# A nanobody on a leucine ringed by charge

The most distinctive feature of this site is a single leucine, exposed on a helix whose neighbouring residues are charged. Around it a binder must be greasy in one spot and polar just beside it. The target is 8-oxo-dGTP diphosphatase from Marinicella, an enzyme that removes oxidized nucleotides before they can enter DNA. The binder is a nanobody of 120 residues. Structures and outcomes alike are computed by a model that judges predicted interfaces; nothing here has been measured.

Target sequence: MSRQIELNQPQQIVVLVLENSQGDILLTQRQAGKHLEGYWEFPGGKVEAPESLLEALERESLEEINYQPINPTLLIKLTHSYPNKTVQLHVYHCLAHNPQVHANEKQAMIWHHKSKLSSVKLPAANLKIINLLNK

Starting nanobody: QVQLVESGGGLVQAGGSLRLSCAASGSTFNLQHRGWYRQAPGKQREVVATSLGGGNPLYADSVKGRFTISRDNDKNTVDLQMNNLKPEDTADYYCRAFEYGKGGKIKFYWGQGTQVTVSS

This is the structural model for those sequences.
Amino acid sequence: MSRQIELNQPQQIVVLVLENSQGDILLTQRQAGKHLEGYWEFPGGKVEAPESLLEALERESLEEINYQPINPTLLIKLTHSYPNKTVQLHVYHCLAHNPQVHANEKQAMIWHHKSKLSSVKLPAANLKIINLLNK
Amino acid sequence: QVQLVESGGGLVQAGGSLRLSCAASGSTFNLQHRGWYRQAPGKQREVVATSLGGGNPLYADSVKGRFTISRDNDKNTVDLQMNNLKPEDTADYYCRAFEYGKGGKIKFYWGQGTQVTVSS
């Protein structure tokens, strides 16, 4: 009768690249299990219907780091295929003067200069983002 | 229940001023972040100004220096003083607040909106 529309639709993810006036990018430490322990990541998460992409970005930023994104701009849209799913990342860039952040989930946080992000343990899915920030 | 009610919208000539007010009522004990958003016809809703407890307010670049958000926790109000209005400020303006629930999840509350029209 009715088809399942959006079956096989990629999982929508928003990612915040928060850059301060010194060129540092905010990273948070993954609280995941063994495989990714010690890895860093950009704040972000799944889009939850019925929110828009920007509403999801705001919610994830507020929940994780108590930060309201101001004037976010789309940096890149990435599609990653994993064995069981396809993920579409919507990566937003915010350049902010002296942003005030707080670790609302007790996660570690660092500010790390964008030109040195290659020295940080990041999941492979994030490496394309690093390349764009430095070009 | 939390309810947000905006007031103060209307028609104003370019260069003029308006003051929007947002009153919160109900179970407001845990409300924190309060801000103003706007949506022009055919455009996505955007943040205008936010008032976080303990810190300086944040403003969109397009309104910085012209708009001032102010917060009165005793009255449960958040106001937006809008000076030197421009036609591009024409939009529906929405108040929003949120609270952290169990597990750090956010619950948002929106007002019904108030229309601001800036004529040239």

## The site and the starting pose

Residues are numbered sequentially along each chain. The leucine is target L62, with E58, R59 and E63 beside it on the helix. Next to the helix runs a polar loop, N66 to N71, in which Y67 and I70 offer some hydrophobic surface.

In the starting model, the nanobody's CDR3 covers the helix. F98, I106 and F108 pack on L62, R96 forms a salt bridge with E58, and Y100 hydrogen-bonds to the backbone of L62 and to N66 and N104. CDR2 and the framework lie over the loop, where V47 and L58 pack on I70 and D61 hydrogen-bonds to N71. This design is the reference until a better-scoring one replaces it.

## CDR2 and CDR3 around the helix leucine

The opening round makes the mutation L58->Q in CDR2. L58 packs on target I70, at the edge of the polar loop.

The mutant scores far above the reference and takes its place, so Q58 is carried forward. Q58 still packs on I70, and nearby L52 now packs on target Y67. A polar side chain probably suits a loop rich in polar groups, though so small a change in contacts doesn't account for so large a predicted gain.

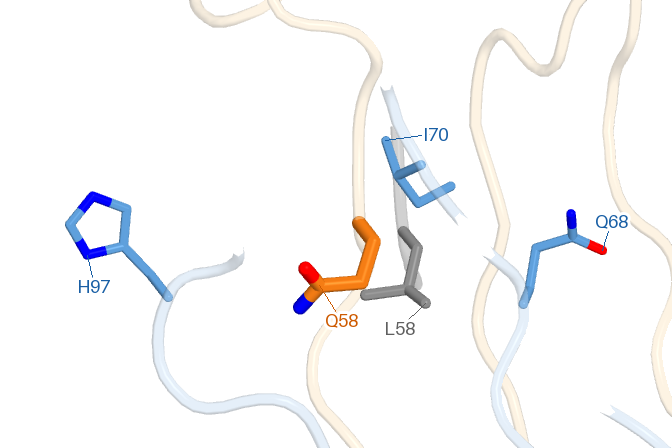
Close-up of L58->Q with target residues Q68, I70 and H97; the old side chain is gray, the new one orange and the target blue. Throughout, dashed lines are the polar contacts of just the one model drawn; only those that persist from model to model count as bonds in the text.

The next mutation is F98->E in CDR3. F98 lays its aromatic ring against target L62.

The change is predicted to destabilize the complex severely, and the reference stands. The model settles on no reliable placement for the mutant, so there are no new contacts to read. The likely problem is a negative charge set against a hydrophobic residue, with the acids E58 and E63 close by.

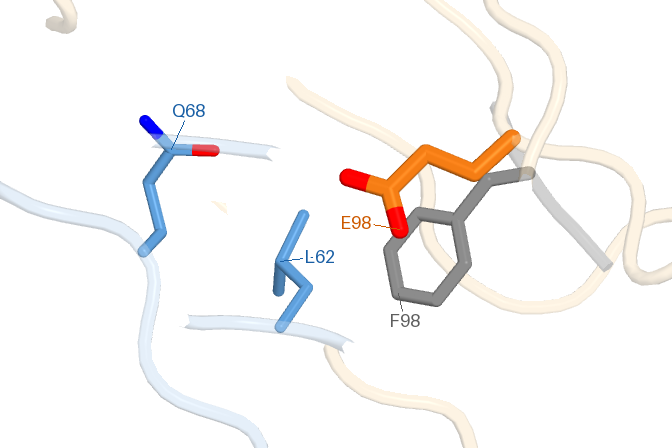
Close-up of F98->E with target residues L62 and Q68.

G104->S/F108->I changes two CDR3 positions at once. The binder's G104 only grazes target E63, while F108 packs on R59 and L62.

Predicted binding is essentially unchanged, and the reference is kept. S104 packs on the target's own N104 and hydrogen-bonds to E105, whereas I108 holds no lasting contact. Y100 now packs on L62 and N104, and I106 on R59, but L52 loses Y67 and R96 loses its hydrogen bond to Q68. Gains and losses may offset each other; the pair can't show what either mutation does alone.

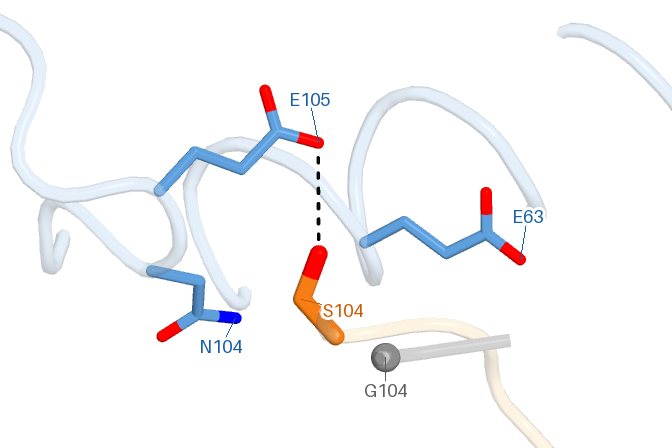
Close-up of G104->S with target residues E63, N104 and E105.

Y100->M/I106->V also falls within CDR3. Y100 makes the hydrogen bonds to the backbone of L62 and to N66 and N104. I106 packs on L62 and E63, and its backbone hydrogen-bonds to E63.

The double mutant is a poorer predicted binder, and neither change is kept. M100 finds no stable partner on the target. V106 keeps the backbone bond to E63 and packs on E63 and R59. Elsewhere R45 loses its salt bridge with E55, L52 its packing on Y67, and D61 its hydrogen bond to N71. Methionine lacks tyrosine's hydroxyl, which may explain part of the loss, but this round alone can't assign the blame.

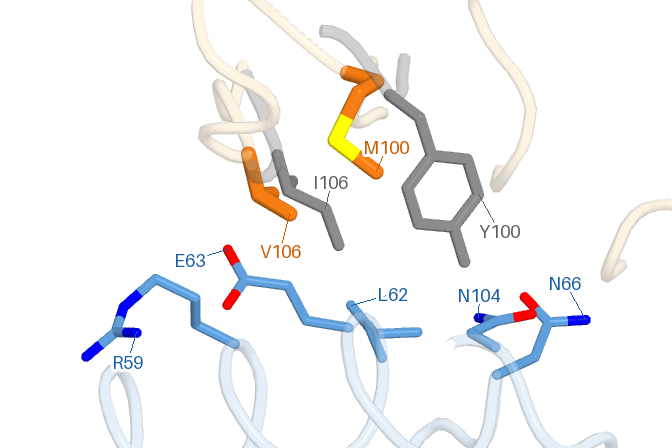
Close-up of I106->V and Y100->M with target residues R59, L62, E63, N66 and N104.

## CDR2 beside Y67 and Q68

G55->P/Y100->F joins a CDR2 mutation to one in CDR3. G55 lies lightly against target Q100, and Y100 has the hydrogen bonds already described.

This pair scores below the reference, which stays in place. P55 does pack on Q100, but F100 merely skims L62, E63 and N104, and L52 gives up Y67. Phenylalanine keeps the ring and loses the hydroxyl, so the missing hydrogen bonds are a plausible cause. The proline's share is unknown.

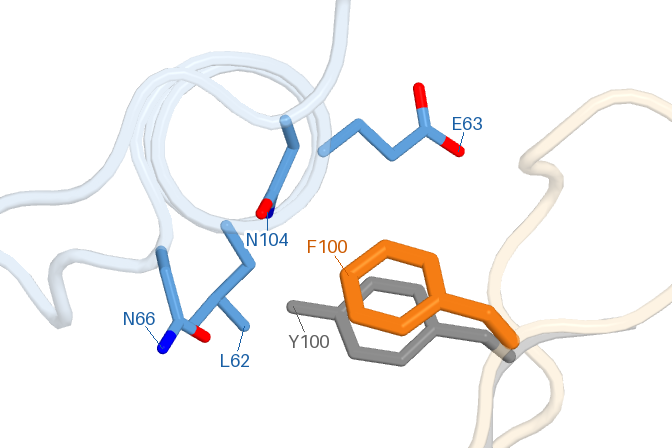
Close-up of Y100->F with target residues L62, E63, N66 and N104.

L52->K/Y100->E puts a charge at each of two contact positions. L52, in CDR2, packs on target Y67 and Q68; Y100 is the hydrogen-bonding tyrosine of CDR3.

Predicted binding is greatly reduced, and both mutations are dropped. The model offers no trustworthy pose, so the contacts can't say which change does more harm. Neither charged side chain is likely to replace the neutral one it removes, since lysine is a poor stand-in for a packed leucine and glutamate would sit near the target's acids.

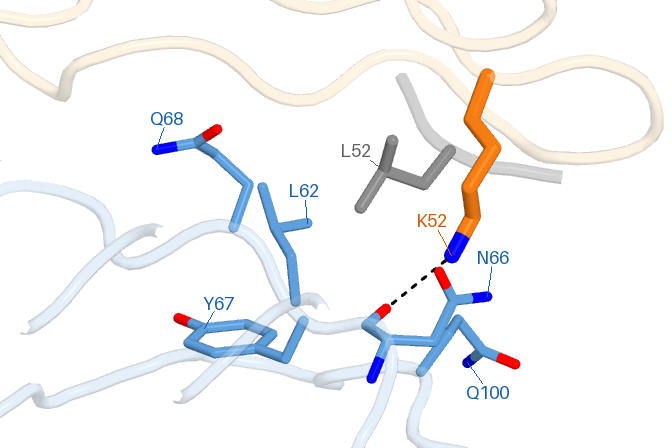
Close-up of L52->K with target residues L62, N66, Y67, Q68 and Q100.

Y59->F removes one hydroxyl from CDR2. Y59 lies at the margin, brushing against target I70 and N71.

The model sees no real difference, and the reference keeps its tyrosine. F59 grazes the same two residues. The hydroxyl makes no hydrogen bond to the target in the model, so its loss probably costs little.

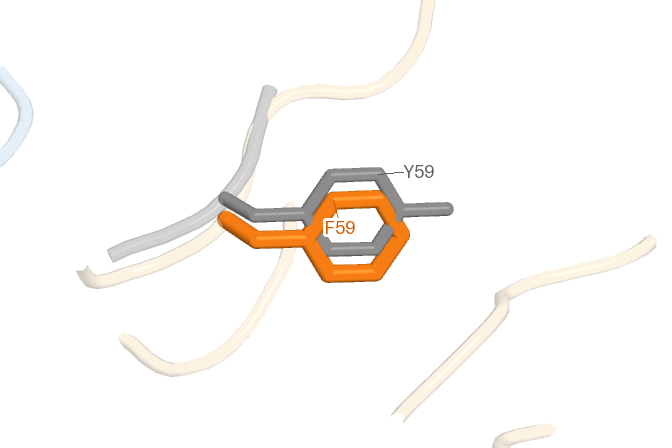
Close-up of Y59->F, with no target residue close enough to be drawn.

L52->F/R96->N pairs CDR2 with the base of the charged contact in CDR3. L52 packs on Y67 and Q68, while R96 forms the salt bridge with E58 and a hydrogen bond to Q68.

The double mutant falls far below the reference and is discarded. Again there is no dependable pose to inspect. Asparagine is neutral and can't form a salt bridge with E58, which is a likely part of the cost, though the phenylalanine changes at the same time.

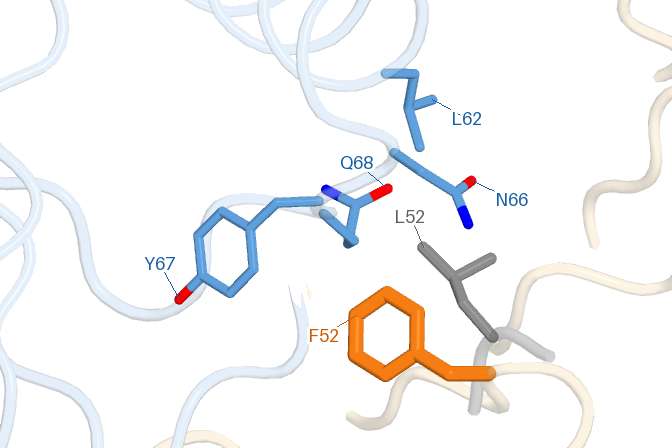
Close-up of L52->F, laid onto the earlier design's pose, with target residues L62, N66, Y67 and Q68.

## CDR3 along the helix

I106->V is now made by itself. I106 packs on target L62 and E63, with its backbone bonded to E63.

This mutant is predicted to stabilize the complex, and V106 joins Q58 in the new reference. V106 keeps every contact of the isoleucine, and Y100 additionally packs on L62. The slightly smaller side chain may leave the tyrosine better placed. Since valine helps here on its own, methionine at 100 is the probable culprit in the earlier pair.

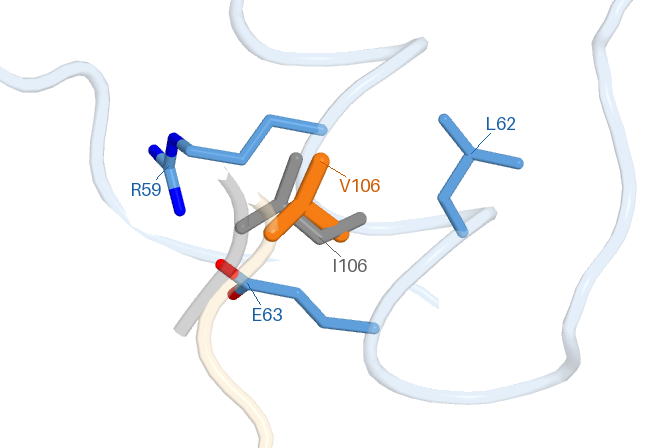
Close-up of I106->V with target residues R59, L62 and E63.

F108->L swaps an aromatic side chain for a smaller aliphatic one. In the current reference F108 packs on target E58 and L62.

The result is a far poorer predicted binder, and F108 stays. L108 makes no steady contact, and D61 loses both its hydrogen bond to N71 and its packing there. Leucine probably lacks the ring surface needed to cover this part of the helix.

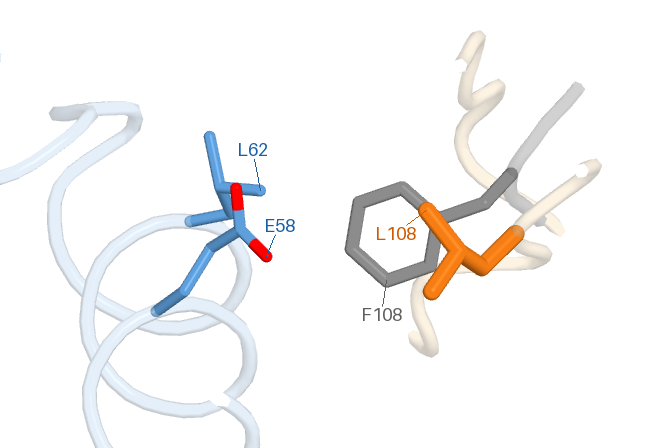
Close-up of F108->L with target residues E58 and L62.

L52->F tests the CDR2 phenylalanine without a partner. L52 now touches L62, N66 and Q68 only lightly.

Predicted binding is reduced, and leucine is retained. F52 holds nothing steadily, and T50 no longer packs on Q68, although the binder's Q44 picks up target L54. The bulkier ring may simply fit poorly.

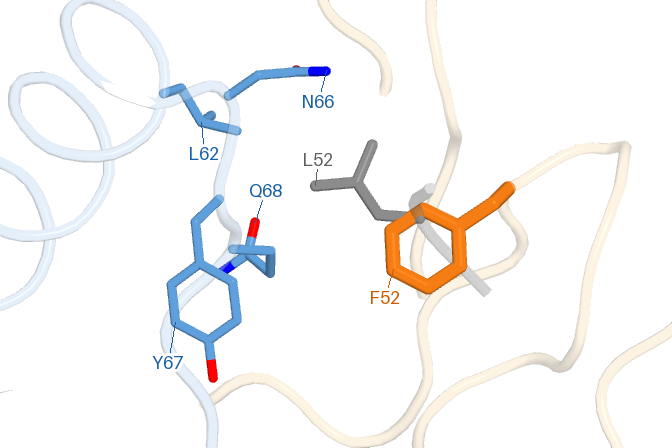
Close-up of L52->F with target residues L62, N66, Y67 and Q68.

F98->A trims the CDR3 phenylalanine to a methyl group. F98 still packs on L62 in the reference.

The score hardly moves, so F98 remains. A98 barely reaches L62, but H33 now packs there, and Q58 packs on Y67 and hydrogen-bonds to the backbone of Q68. Against that, Y37 loses its hydrogen bond to E58, and D61 loses N71. The new contacts may make up for the missing ring. Compared with the glutamate tried earlier, this suggests that a charge at 98 is the greater problem.

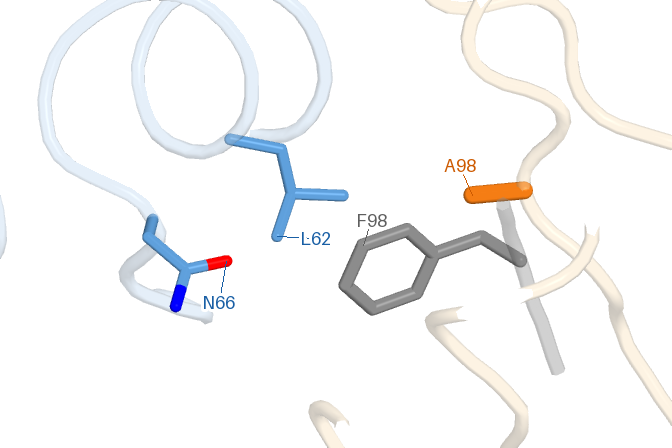
Close-up of F98->A with target residues L62 and N66.

## CDR3 between the acids and the N66 loop

G53->N/K105->R combines CDR2 and CDR3. G53 makes no steady contact with the target, and K105 only skims E48 and E63.

The pair scores above the reference, and both mutations are carried forward alongside Q58 and V106. R105 forms salt bridges with E48 and E63, despite lying near the like charge of R59. N53 still touches nothing steadily; L52 gains packing on N66, while F108 loses E58. The arginine's new salt bridges are the likelier source of the gain, but no round separates the two mutations.

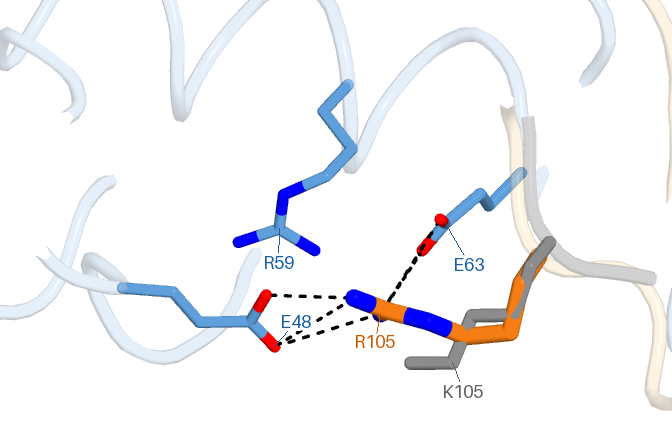
Close-up of K105->R with target residues E48, R59 and E63.

Y100->R exchanges the tyrosine for a long, positively charged side chain. Y100 packs on L62 as well as hydrogen-bonding to its backbone and to N66 and N104.

The arginine is predicted to destabilize the complex, and the reference holds. R100 keeps the bonds to the L62 backbone and N66, but loses N104 and the packing on L62. F108 regains E58, while L52 loses N66 and D61 loses its hydrogen bonds to N71. Hydrogen bonding alone seems not to be enough here; the aromatic surface probably matters too.

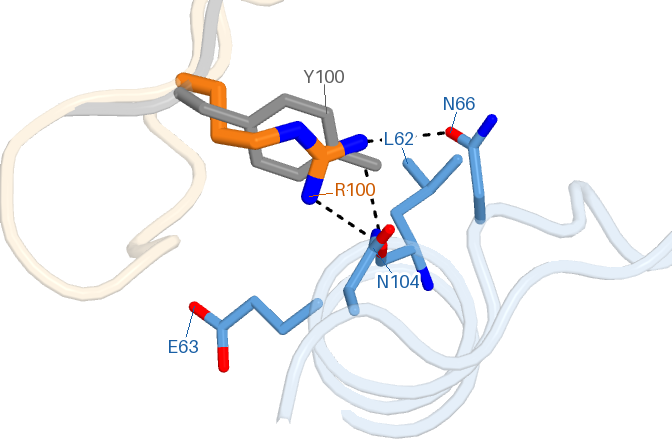
Close-up of Y100->R with target residues L62, E63, N66 and N104.

Y100->E places an acid at the same position, this time with L52 left alone. The tyrosine's contacts are those just listed.

The glutamate makes a poorer predicted binder, and it is not adopted. E100 has no lasting contact, and the whole pose shifts. T50 hydrogen-bonds to Q68, and the backbones of N53 and G54 bond to N66 and H102. In exchange, L52 loses N66 and Y67, and D61 loses its backbone bond to N71. Repulsion from nearby E63 is a reasonable suspicion.

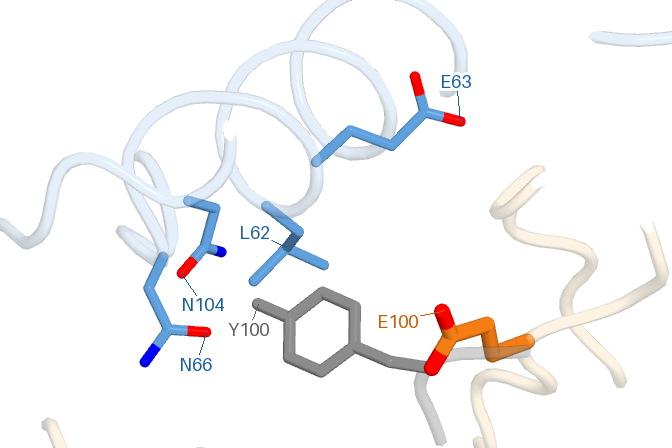
Close-up of Y100->E with target residues L62, E63, N66 and N104.

F108->L returns, now in the reference that carries N53, R105 and V106. F108 packs on R59 and L62.

The mutant scores far below the reference, which is unchanged. L108 touches E55, E58, R59 and L62 only in passing. V47 gains a backbone hydrogen bond to N71, but L52 loses N66 and Y67, and D61 its backbone bond to N71. As before, the smaller, non-aromatic side chain seems unable to fill the space.

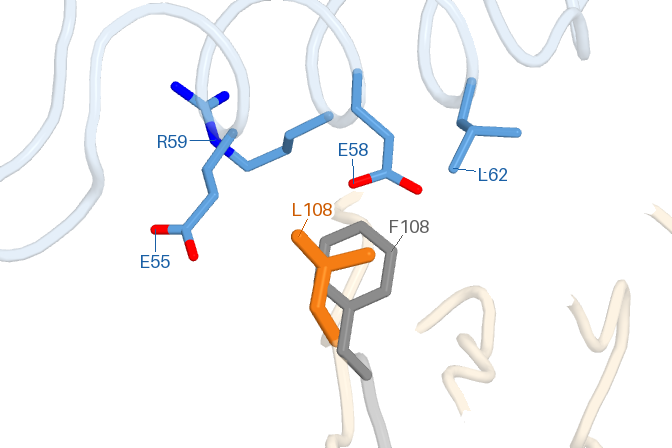
Close-up of F108->L with target residues E55, E58, R59 and L62.

## The outer edge and the helix contact

T28->V lies in CDR1, where T28 has no steady contact with the target.

Predicted binding is unchanged, and the threonine stays. V28 doesn't touch the target steadily either; the one recorded loss is L52's packing on N66. A position this far from the contacts probably has little influence.

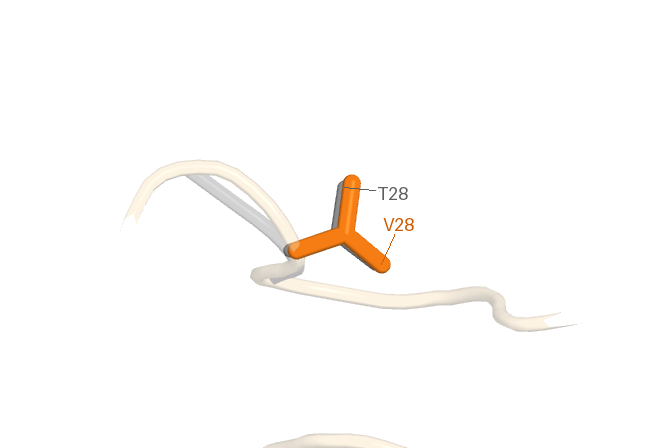
Close-up of T28->V, with no target residue close enough to be drawn.

F108->I tries the branched aliphatic side chain without a change at 104. F108 still packs on R59 and L62.

Predicted binding drops sharply, and F108 is retained. I108 makes no steady contact, L52 loses N66 and Y67, and D61 loses its backbone bond to N71. Losing the aromatic ring is the likely cause. Beside S104, in the earlier reference, the same isoleucine came at no clear cost; the contacts don't explain the difference.

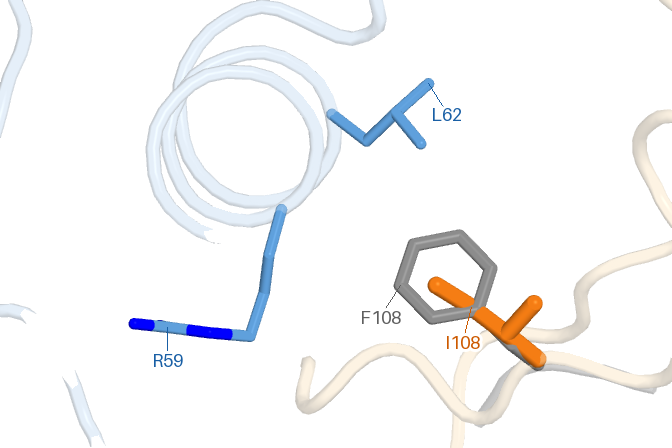
Close-up of F108->I with target residues R59 and L62.

## The assembled interface

The best design carries L58->Q, I106->V and G53->N/K105->R. It scores far above the starting nanobody, with a predicted interface of moderate confidence.

Final nanobody: QVQLVESGGGLVQAGGSLRLSCAASGSTFNLQHRGWYRQAPGKQREVVATSLNGGNPQYADSVKGRFTISRDNDKNTVDLQMNNLKPEDTADYYCRAFEYGKGGRVKFYWGQGTQVTVSS

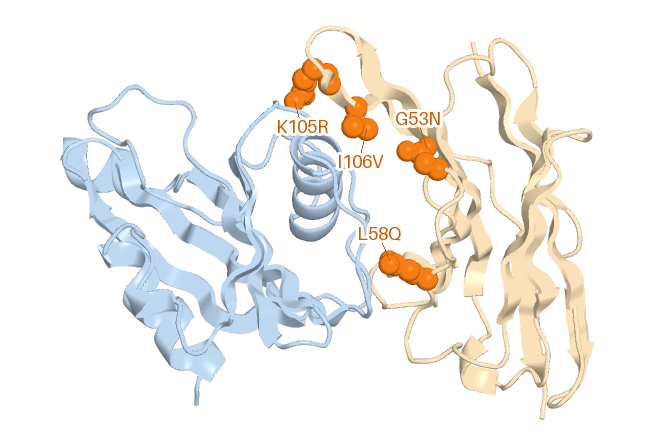
The whole final complex, with the target pale blue, the binder pale orange and the side chains that differ from the start shown as orange spheres.

## What this target wants from a binder

The predictions favor an aromatic side chain at 108, packed on target L62 and its helix neighbours. Leucine fails badly there in two references and isoleucine in one; isoleucine's neutral result beside S104 is the exception. Position 100 favors tyrosine, which combines a ring for L62 with hydrogen bonds to the L62 backbone, N66 and N104. Arginine and glutamate are each worse alone, methionine is worse when added to V106, and phenylalanine was seen only alongside P55.

Position 106 favors a compact aliphatic side chain, valine over isoleucine. Position 98 tolerates phenylalanine or alanine but not glutamate. At 105, arginine can reach the acids E48 and E63, though its benefit is tied to N53. R96 appears worth keeping for its salt bridge with E58, but its replacement was tested only together with F52.

Over the loop, glutamine at 58 is strongly favored over leucine, and leucine at 52 over phenylalanine. Lysine at 52 remains unjudged, since it came with E100. Positions 28 and 59 look permissive to the small changes tried.

The main things to avoid are acidic side chains facing L62 and its neighbouring glutamates, and aliphatic replacements for F108. What the model rewards is an aromatic and aliphatic patch on the leucine, positive charge for the acids around it, and neutral polar groups along the loop.